Side-chain changes at a nanobody interface with a Vibrio acetyltransferase

A tryptophan on a glutamate-rich helix is the most distinctive residue of this site on a putative acetyltransferase from Vibrio. The binder is a nanobody, and both chains are numbered sequentially, without an antibody numbering scheme. All structures and binding outcomes described here come from computation, and none has been measured.

Target sequence: MDTVITTLNDSDKDNVFDLLTDPGVMRFLGPRRALTLAEAEEWFESAQFEKDRFPFRCAKSGELVGFCGMKIIEGKRDFGYFIRKKFWGKGLAKQMCQLALSQLSRRYDLSTFHIFIAENNIASQKVAQSLGWVKQKPYQNDHESGHLYQIVQE

Starting nanobody: QVQLQESGGGLVQAGGSLRLSCAASGRTFSIYPMGWFRQAPGKEREFVAAISGKGGSTKYVDSVKGRFTISRDNSKNTVYLEMNSLKPEDTAVYYCGALSDILLDLSKAGNYQYWGQGTQVTVSS

Predicted starting complex, target first:
């Protein structure tokens, strides 16, 4: 295993900016656009106190990889992740989901989690398949069309 | 974790004024964008006003623009709603909420993670 749950500190700020100002990372997240530096700084400050969305480090380098967890969005327990582009294609999304869900299962019924994956978000669909999540009904949010997925614990 | 407590509600005649307060407790109040919502009997919770964590940006529903002012004092962990020129249709329970994520739509109640118990505002005609 080459990523671990961690806590944020001030030395992570530039890597959080790298993550949130990247339009590729943000394509399917939040406002579906890169954040400004001012927005990313405000997000960084709030992220230091988040309880249900976890920061992750590369176990070898100690470098911030990204975030995975749950937030309340439109009354739903929305589960998701986002990873700095330099760490894409390394199997880290699956590991992060497994570790985050292990923590969250202690407080939440994971069957209540809302997981939406856009139809053209192929990478996230592959991660969901690798985790054994079950594709559910078609769904449309305010940004795009796709499908809901159901978490199935091992 | 944030705990929220509203105060300052009451009965007022149309045209009158009230100032609502929302006191927060917990480790880190200043990081949350905050909103005021209201709920009249038989209706869903309606957006009134919101303010960013640092206080530099505000948003209002059109029906209260020019009459209501949202503000915050992060040194006192408190958000305020100054309500002037009150109308009978402003009668509702007013709730203070903390936004789940700073980039979510401030006007949607479902995007708020923490809520107070509410304070009643009644505007008589």

The target's tryptophan, W43, shares its helix with E39, E42, E45, S46 and F49, which lie against all three of the binder's complementarity-determining regions (CDRs). CDR3 also reaches the target's strand residues R53, K71 and I73 and loop residues L35, E74 and D142. Changes are always to the binder. Each variant is compared with the reference, the best design so far, which is initially the starting nanobody.

G110E+N111D alters two CDR3 residues that hydrogen bond to the target's backbone, G110 at E74 and G75, and N111 at E74. The predicted effect is strongly negative, and the model finds no reliable binding mode. Two new carboxylates beside the target's E74 probably repel it, and aspartate lacks the amide with which asparagine donates a hydrogen bond.

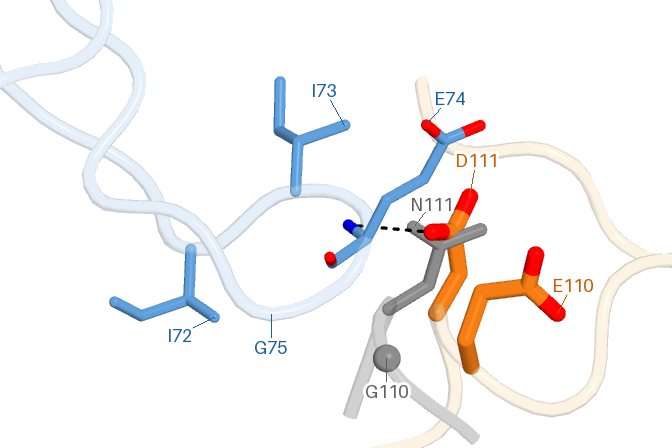
G110E+N111D beside target residues I72 to G75, with old side chains in gray, new ones in orange and the target in blue. In every panel, a dashed line is a polar contact in that particular model; the description keeps to bonds found in a majority of the models.

G53P+G110L replaces two glycines that bond through their backbones, G53 in CDR2 to the target's E42 and G110 to its E74 and G75. It is predicted to improve binding greatly and becomes the reference. Proline now rests against E42 and leucine against E74, while the binder's K54 supplies a backbone hydrogen bond to E42. The binder's I102 gains contact with E39, and its S100 trades bonds to K71 and the I72 backbone for a side-chain bond to K71. Added contact surface and a stiffer CDR2 may both help, though their shares cannot be separated.

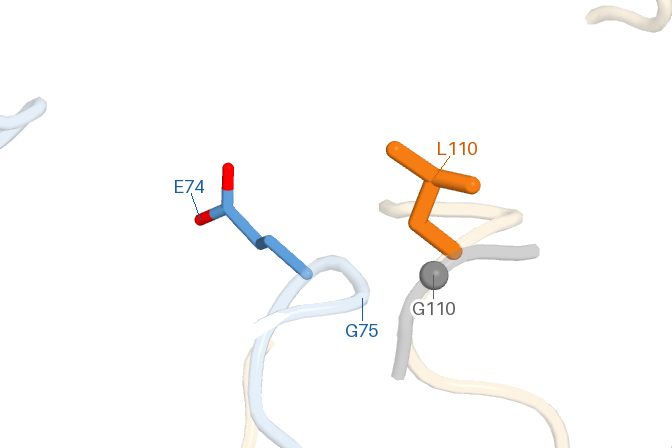
G110L with the target's E74 and G75.

P33A+L104V changes a CDR1 proline with no lasting target contact and a CDR3 leucine lying against the target's I73. The predicted effect is positive, and both changes pass into the reference. A33 still makes no persistent contact, and V104 keeps I73. The binder's I31 regains contact with E45, and its S100 exchanges the bond to K71 for a backbone bond to S46. The loops may settle better, but the contacts at the changed positions do not explain the gain.

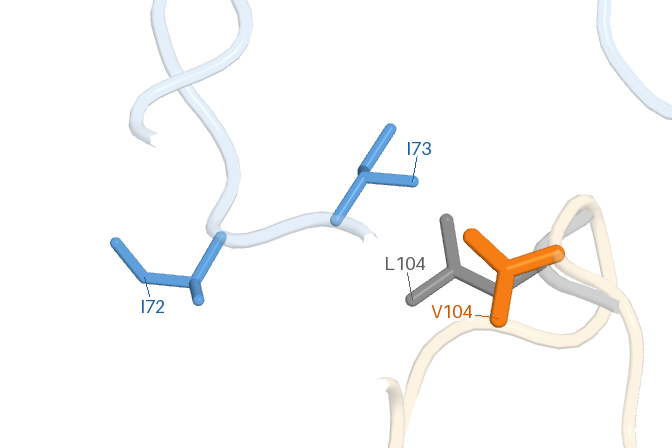
L104V with the target's I72 and I73.

In K54R+L103F, the original CDR2 lysine touches the target's E42, bonds to it through the backbone and forms a salt bridge with E45, while the CDR3 leucine sits against L35 and W43. The variant is predicted to impair binding. Arginine keeps those partners and adds a salt bridge to E41, and phenylalanine extends to the target's L20, M26, G30 and F82. However, the binder's D101 loses its hydrogen bond to W43, so the added bulk may disturb the neighboring fit.

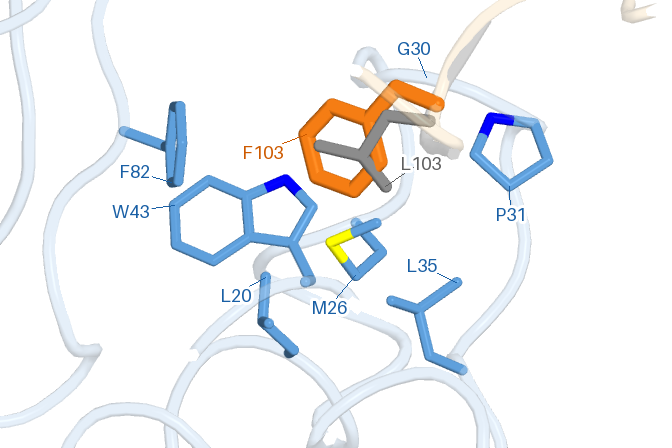
L103F among the target's L20, M26, G30, P31, L35, W43 and F82.

L103F+V104L pairs the same replacement, at the target's L35 and W43, with a return to leucine against its I73. Predicted binding is weaker. F103 again reaches deeper, L104 retains I73, and the binder's K54 gains a salt bridge to E41. Phenylalanine is common to both setbacks and may fit poorly despite its wider contacts, although it is never tested alone.

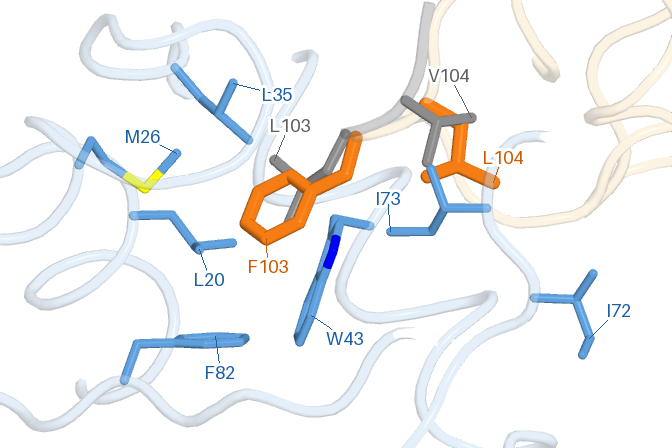
L103F+V104L with the target's L20, M26, L35, W43, I72, I73 and F82.

S52H+D101Q changes a CDR2 serine that only grazes the target's E42 and a CDR3 aspartate that hydrogen bonds to W43 and forms salt bridges with R53 and K71. Binding is predicted to be severely impaired. Histidine gains a hydrogen bond to E42, but glutamine merely rests against K71. The likely cost is the loss of a carboxylate that satisfies two positive groups and the indole NH at once.

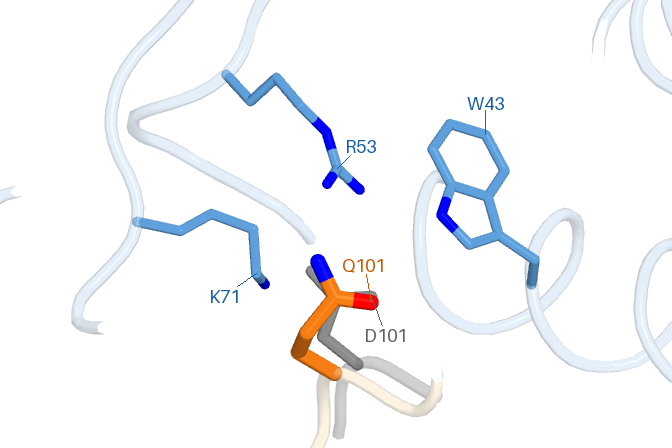
D101Q with the target's W43, R53 and K71.

I31M+L110Y replaces the CDR1 isoleucine lying on the target's E45, S46 and F49, together with the leucine on its E74. The predicted effect is sharply negative, leaving no dependable placement of the nanobody. Flexible methionine may fit the helix less well than isoleucine, or tyrosine may be too large beside E74.

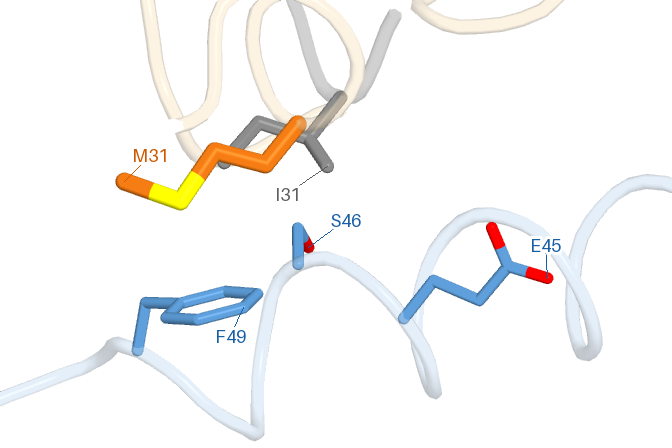
I31M with the target's E45, S46 and F49.

I31L+L103K alters the same helix contact and the leucine against the target's L35 and W43. It is predicted to impair binding greatly, and the complex cannot be modelled with confidence. Lysine would bring a charge into largely nonpolar surroundings, a plausible penalty, though the different branching of leucine at position 31 may also matter.

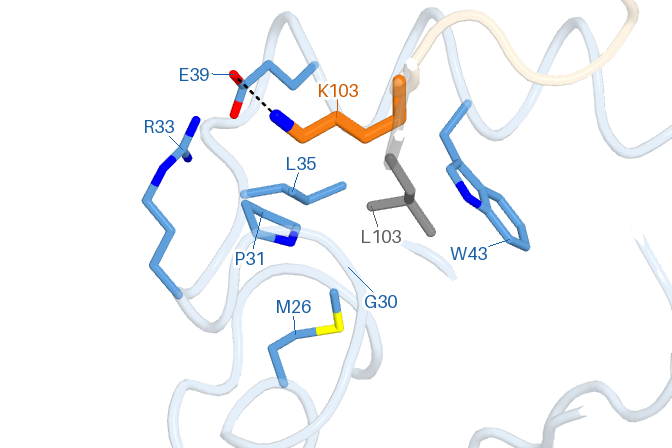
L103K with the target's M26, G30, P31, R33, L35, E39 and W43.

S52G+P53W changes the two CDR2 residues that meet the target's E42, serine lightly and proline more closely. The predicted effect is strongly negative, with no trustworthy pose. Tryptophan may not fit so near the helix, and losing proline while adding glycine could loosen the loop.

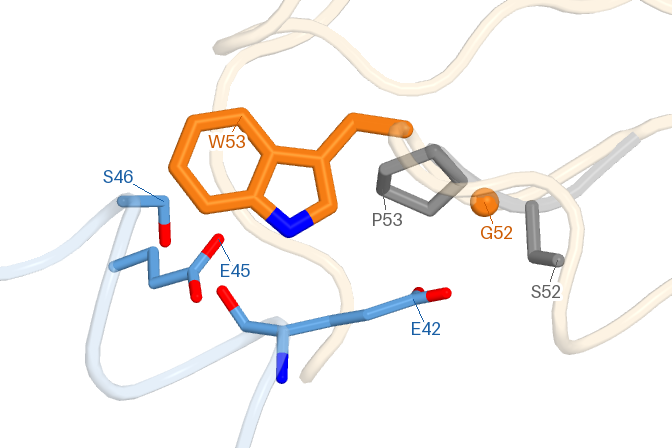
S52G+P53W with the target's E42, E45 and S46.

I102Y+K108Y puts tyrosines in place of the CDR3 isoleucine on the target's E39 and W43 and the lysine paired with its D142. Predicted binding falls steeply, and the binder's position becomes uncertain. One ring may crowd the helix, while the other removes the charge needed for the salt bridge.

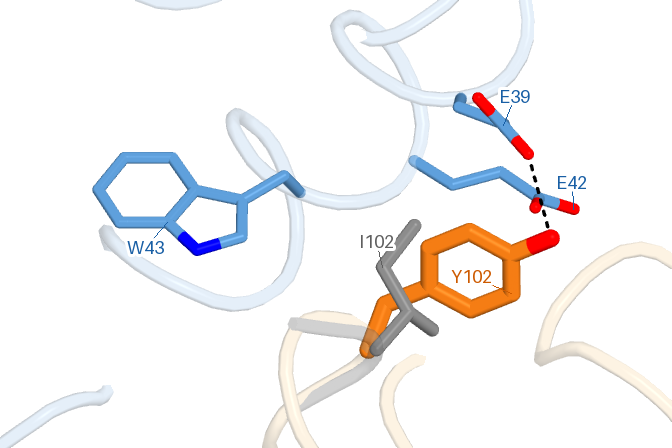
I102Y with the target's E39, E42 and W43.

T28W+L103Y enlarges a CDR1 threonine touching the target's F49 and the leucine at its L35 and W43. The variant is predicted to impair binding severely and yields no reliable complex. Tyrosine adds a polar hydroxyl to a ring already suspect at position 103, but tryptophan could also obstruct the approach to F49.

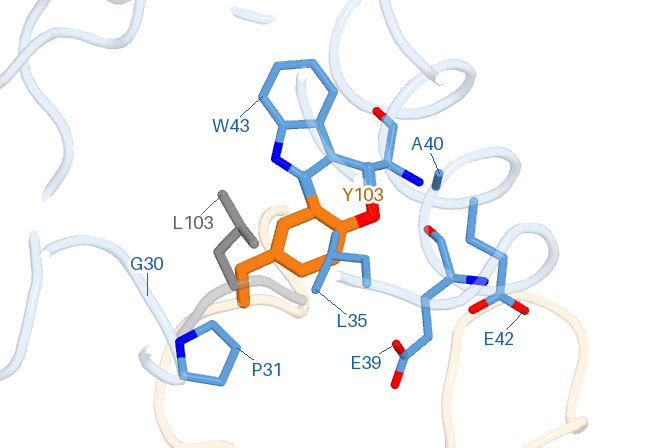
L103Y with the target's G30, P31, L35, E39, A40, E42 and W43.

I31Y+I102D exchanges two isoleucines on the target helix, the first at E45, S46 and F49, the second at E39 and W43. The predicted effect is heavily negative, and no convincing arrangement emerges. Aspartate would replace a nonpolar contact with a negative charge near the target's E39 and E42, and tyrosine may be too bulky for its place.

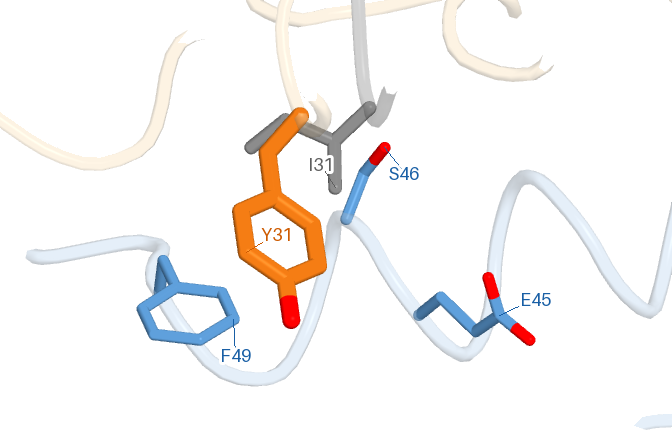
I31Y with the target's E45, S46 and F49.

K54A+L110Y replaces the lysine that engages the target's E42 and E45 and the leucine against its E74. Binding is predicted to be much weaker, with the pose unresolved. Alanine cannot keep the salt bridge to E45, and this second large loss with Y110 adds to the suspicion that a ring is unwelcome there.

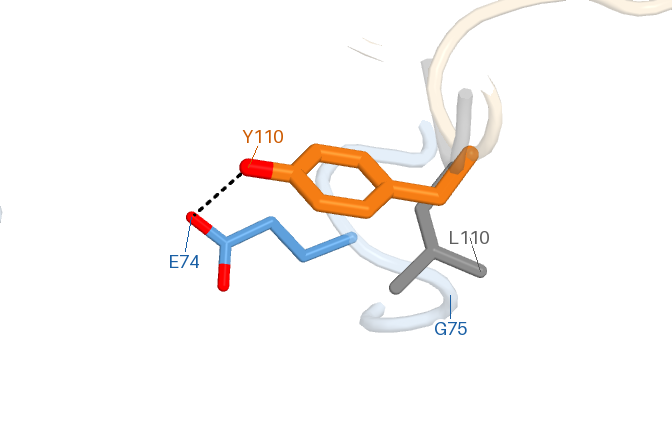
L110Y with the target's E74 and G75.

S100D+L110G changes a CDR3 serine whose backbone bonds to the target's S46 and restores glycine where leucine meets its E74. The predicted effect is neutral, so the reference stands. D100 keeps the S46 bond and gains a salt bridge to K71, but also approaches the like charge of E50, and these effects may cancel. G110 recovers a backbone bond to E74, which suggests that leucine is not the only workable residue here.

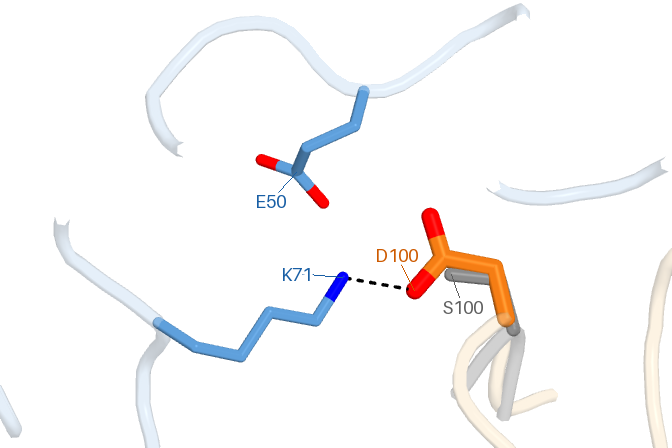
S100D with the target's E50 and K71.

S52G+L110S shrinks the serine at the edge of the target's E42 and the leucine on its E74. It is predicted to impair binding. Both contacts persist, so they offer little explanation. Serine may provide neither the surface of leucine nor the backbone freedom of glycine, or G52 may make CDR2 too mobile.

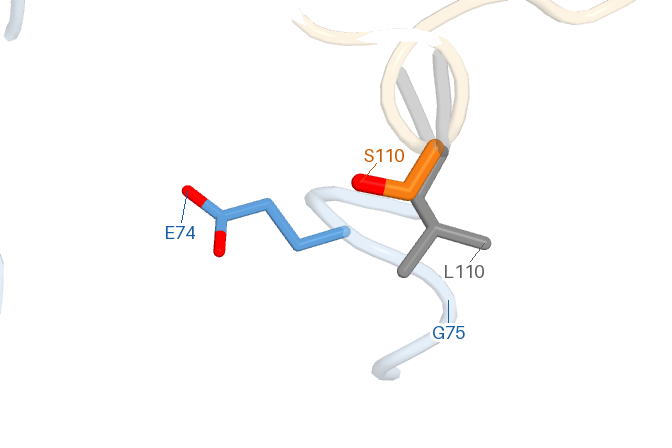
L110S with the target's E74 and G75.

K108Q+L110F changes the lysine bridging to the target's D142 and the leucine beside its E74. The predicted effect is strongly negative, and the model settles on no credible pose. Neutral glutamine cannot form the salt bridge, and phenylalanine puts another ring at position 110, so either could be responsible.

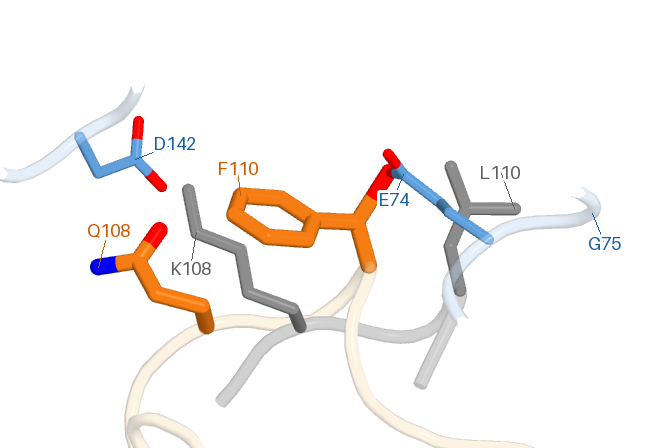
K108Q+L110F with the target's E74, G75 and D142.

I31T+D101Y replaces the isoleucine on the target's E45, S46 and F49 and the aspartate bound to its W43, R53 and K71. It is predicted to impair binding greatly. Threonine keeps its neighbors and adds a backbone bond to S46. Tyrosine lies against R53, K71 and I73 without the aspartate's polar bonds, and the binder's I102 shifts from E39 and W43 to E42. As with glutamine, losing the charge at position 101 is the likeliest cause.

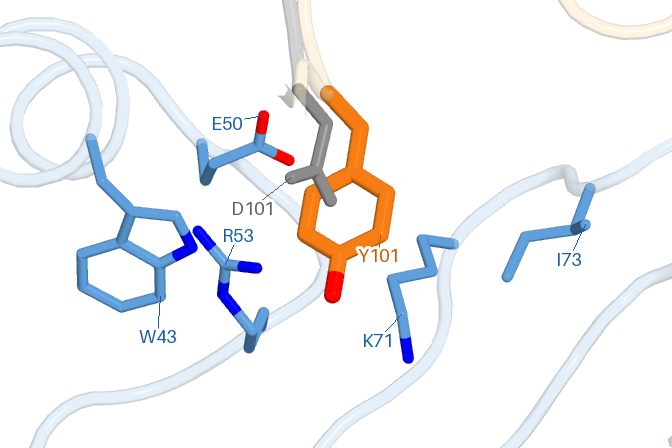
D101Y with the target's W43, E50, R53, K71 and I73.

The best design overall is the reference carrying P33A+G53P+L104V+G110L. It is predicted to bind far better than the starting nanobody, and its interface is modelled with confidence.

Final nanobody: QVQLQESGGGLVQAGGSLRLSCAASGRTFSIYAMGWFRQAPGKEREFVAAISPKGGSTKYVDSVKGRFTISRDNSKNTVYLEMNSLKPEDTAVYYCGALSDILVDLSKALNYQYWGQGTQVTVSS

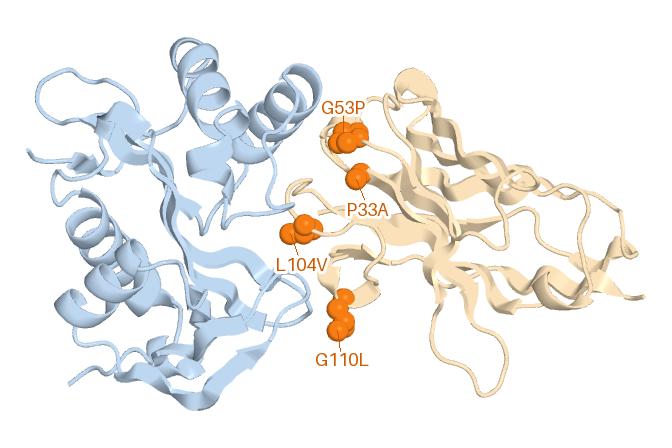
The final complex, with the target in pale blue, the binder in pale orange and side chains that differ from the start as orange spheres.

Because every variant carries two changes, the preferences at single positions remain inferences. The predictions favor a CDR3 built around the target's W43, with aspartate at binder position 101 to engage W43, R53 and K71, and aliphatic I102 and L103 to cover the tryptophan and its neighbors. Along the helix they favor the binder's I31 against F49, compact P53 against E42 and positive K54 near E45. Toward the target's strand and loops they favor V104 on I73, K108 paired with D142, and leucine or possibly glycine at 110 followed by N111, with alanine at 33 away from the interface. They disfavor neutralizing the binder's D101 or K108, placing acids near the target's E39 or E74, burying a charge at binder position 103, and introducing aromatic rings at 31, 53, 102, 103 or 110.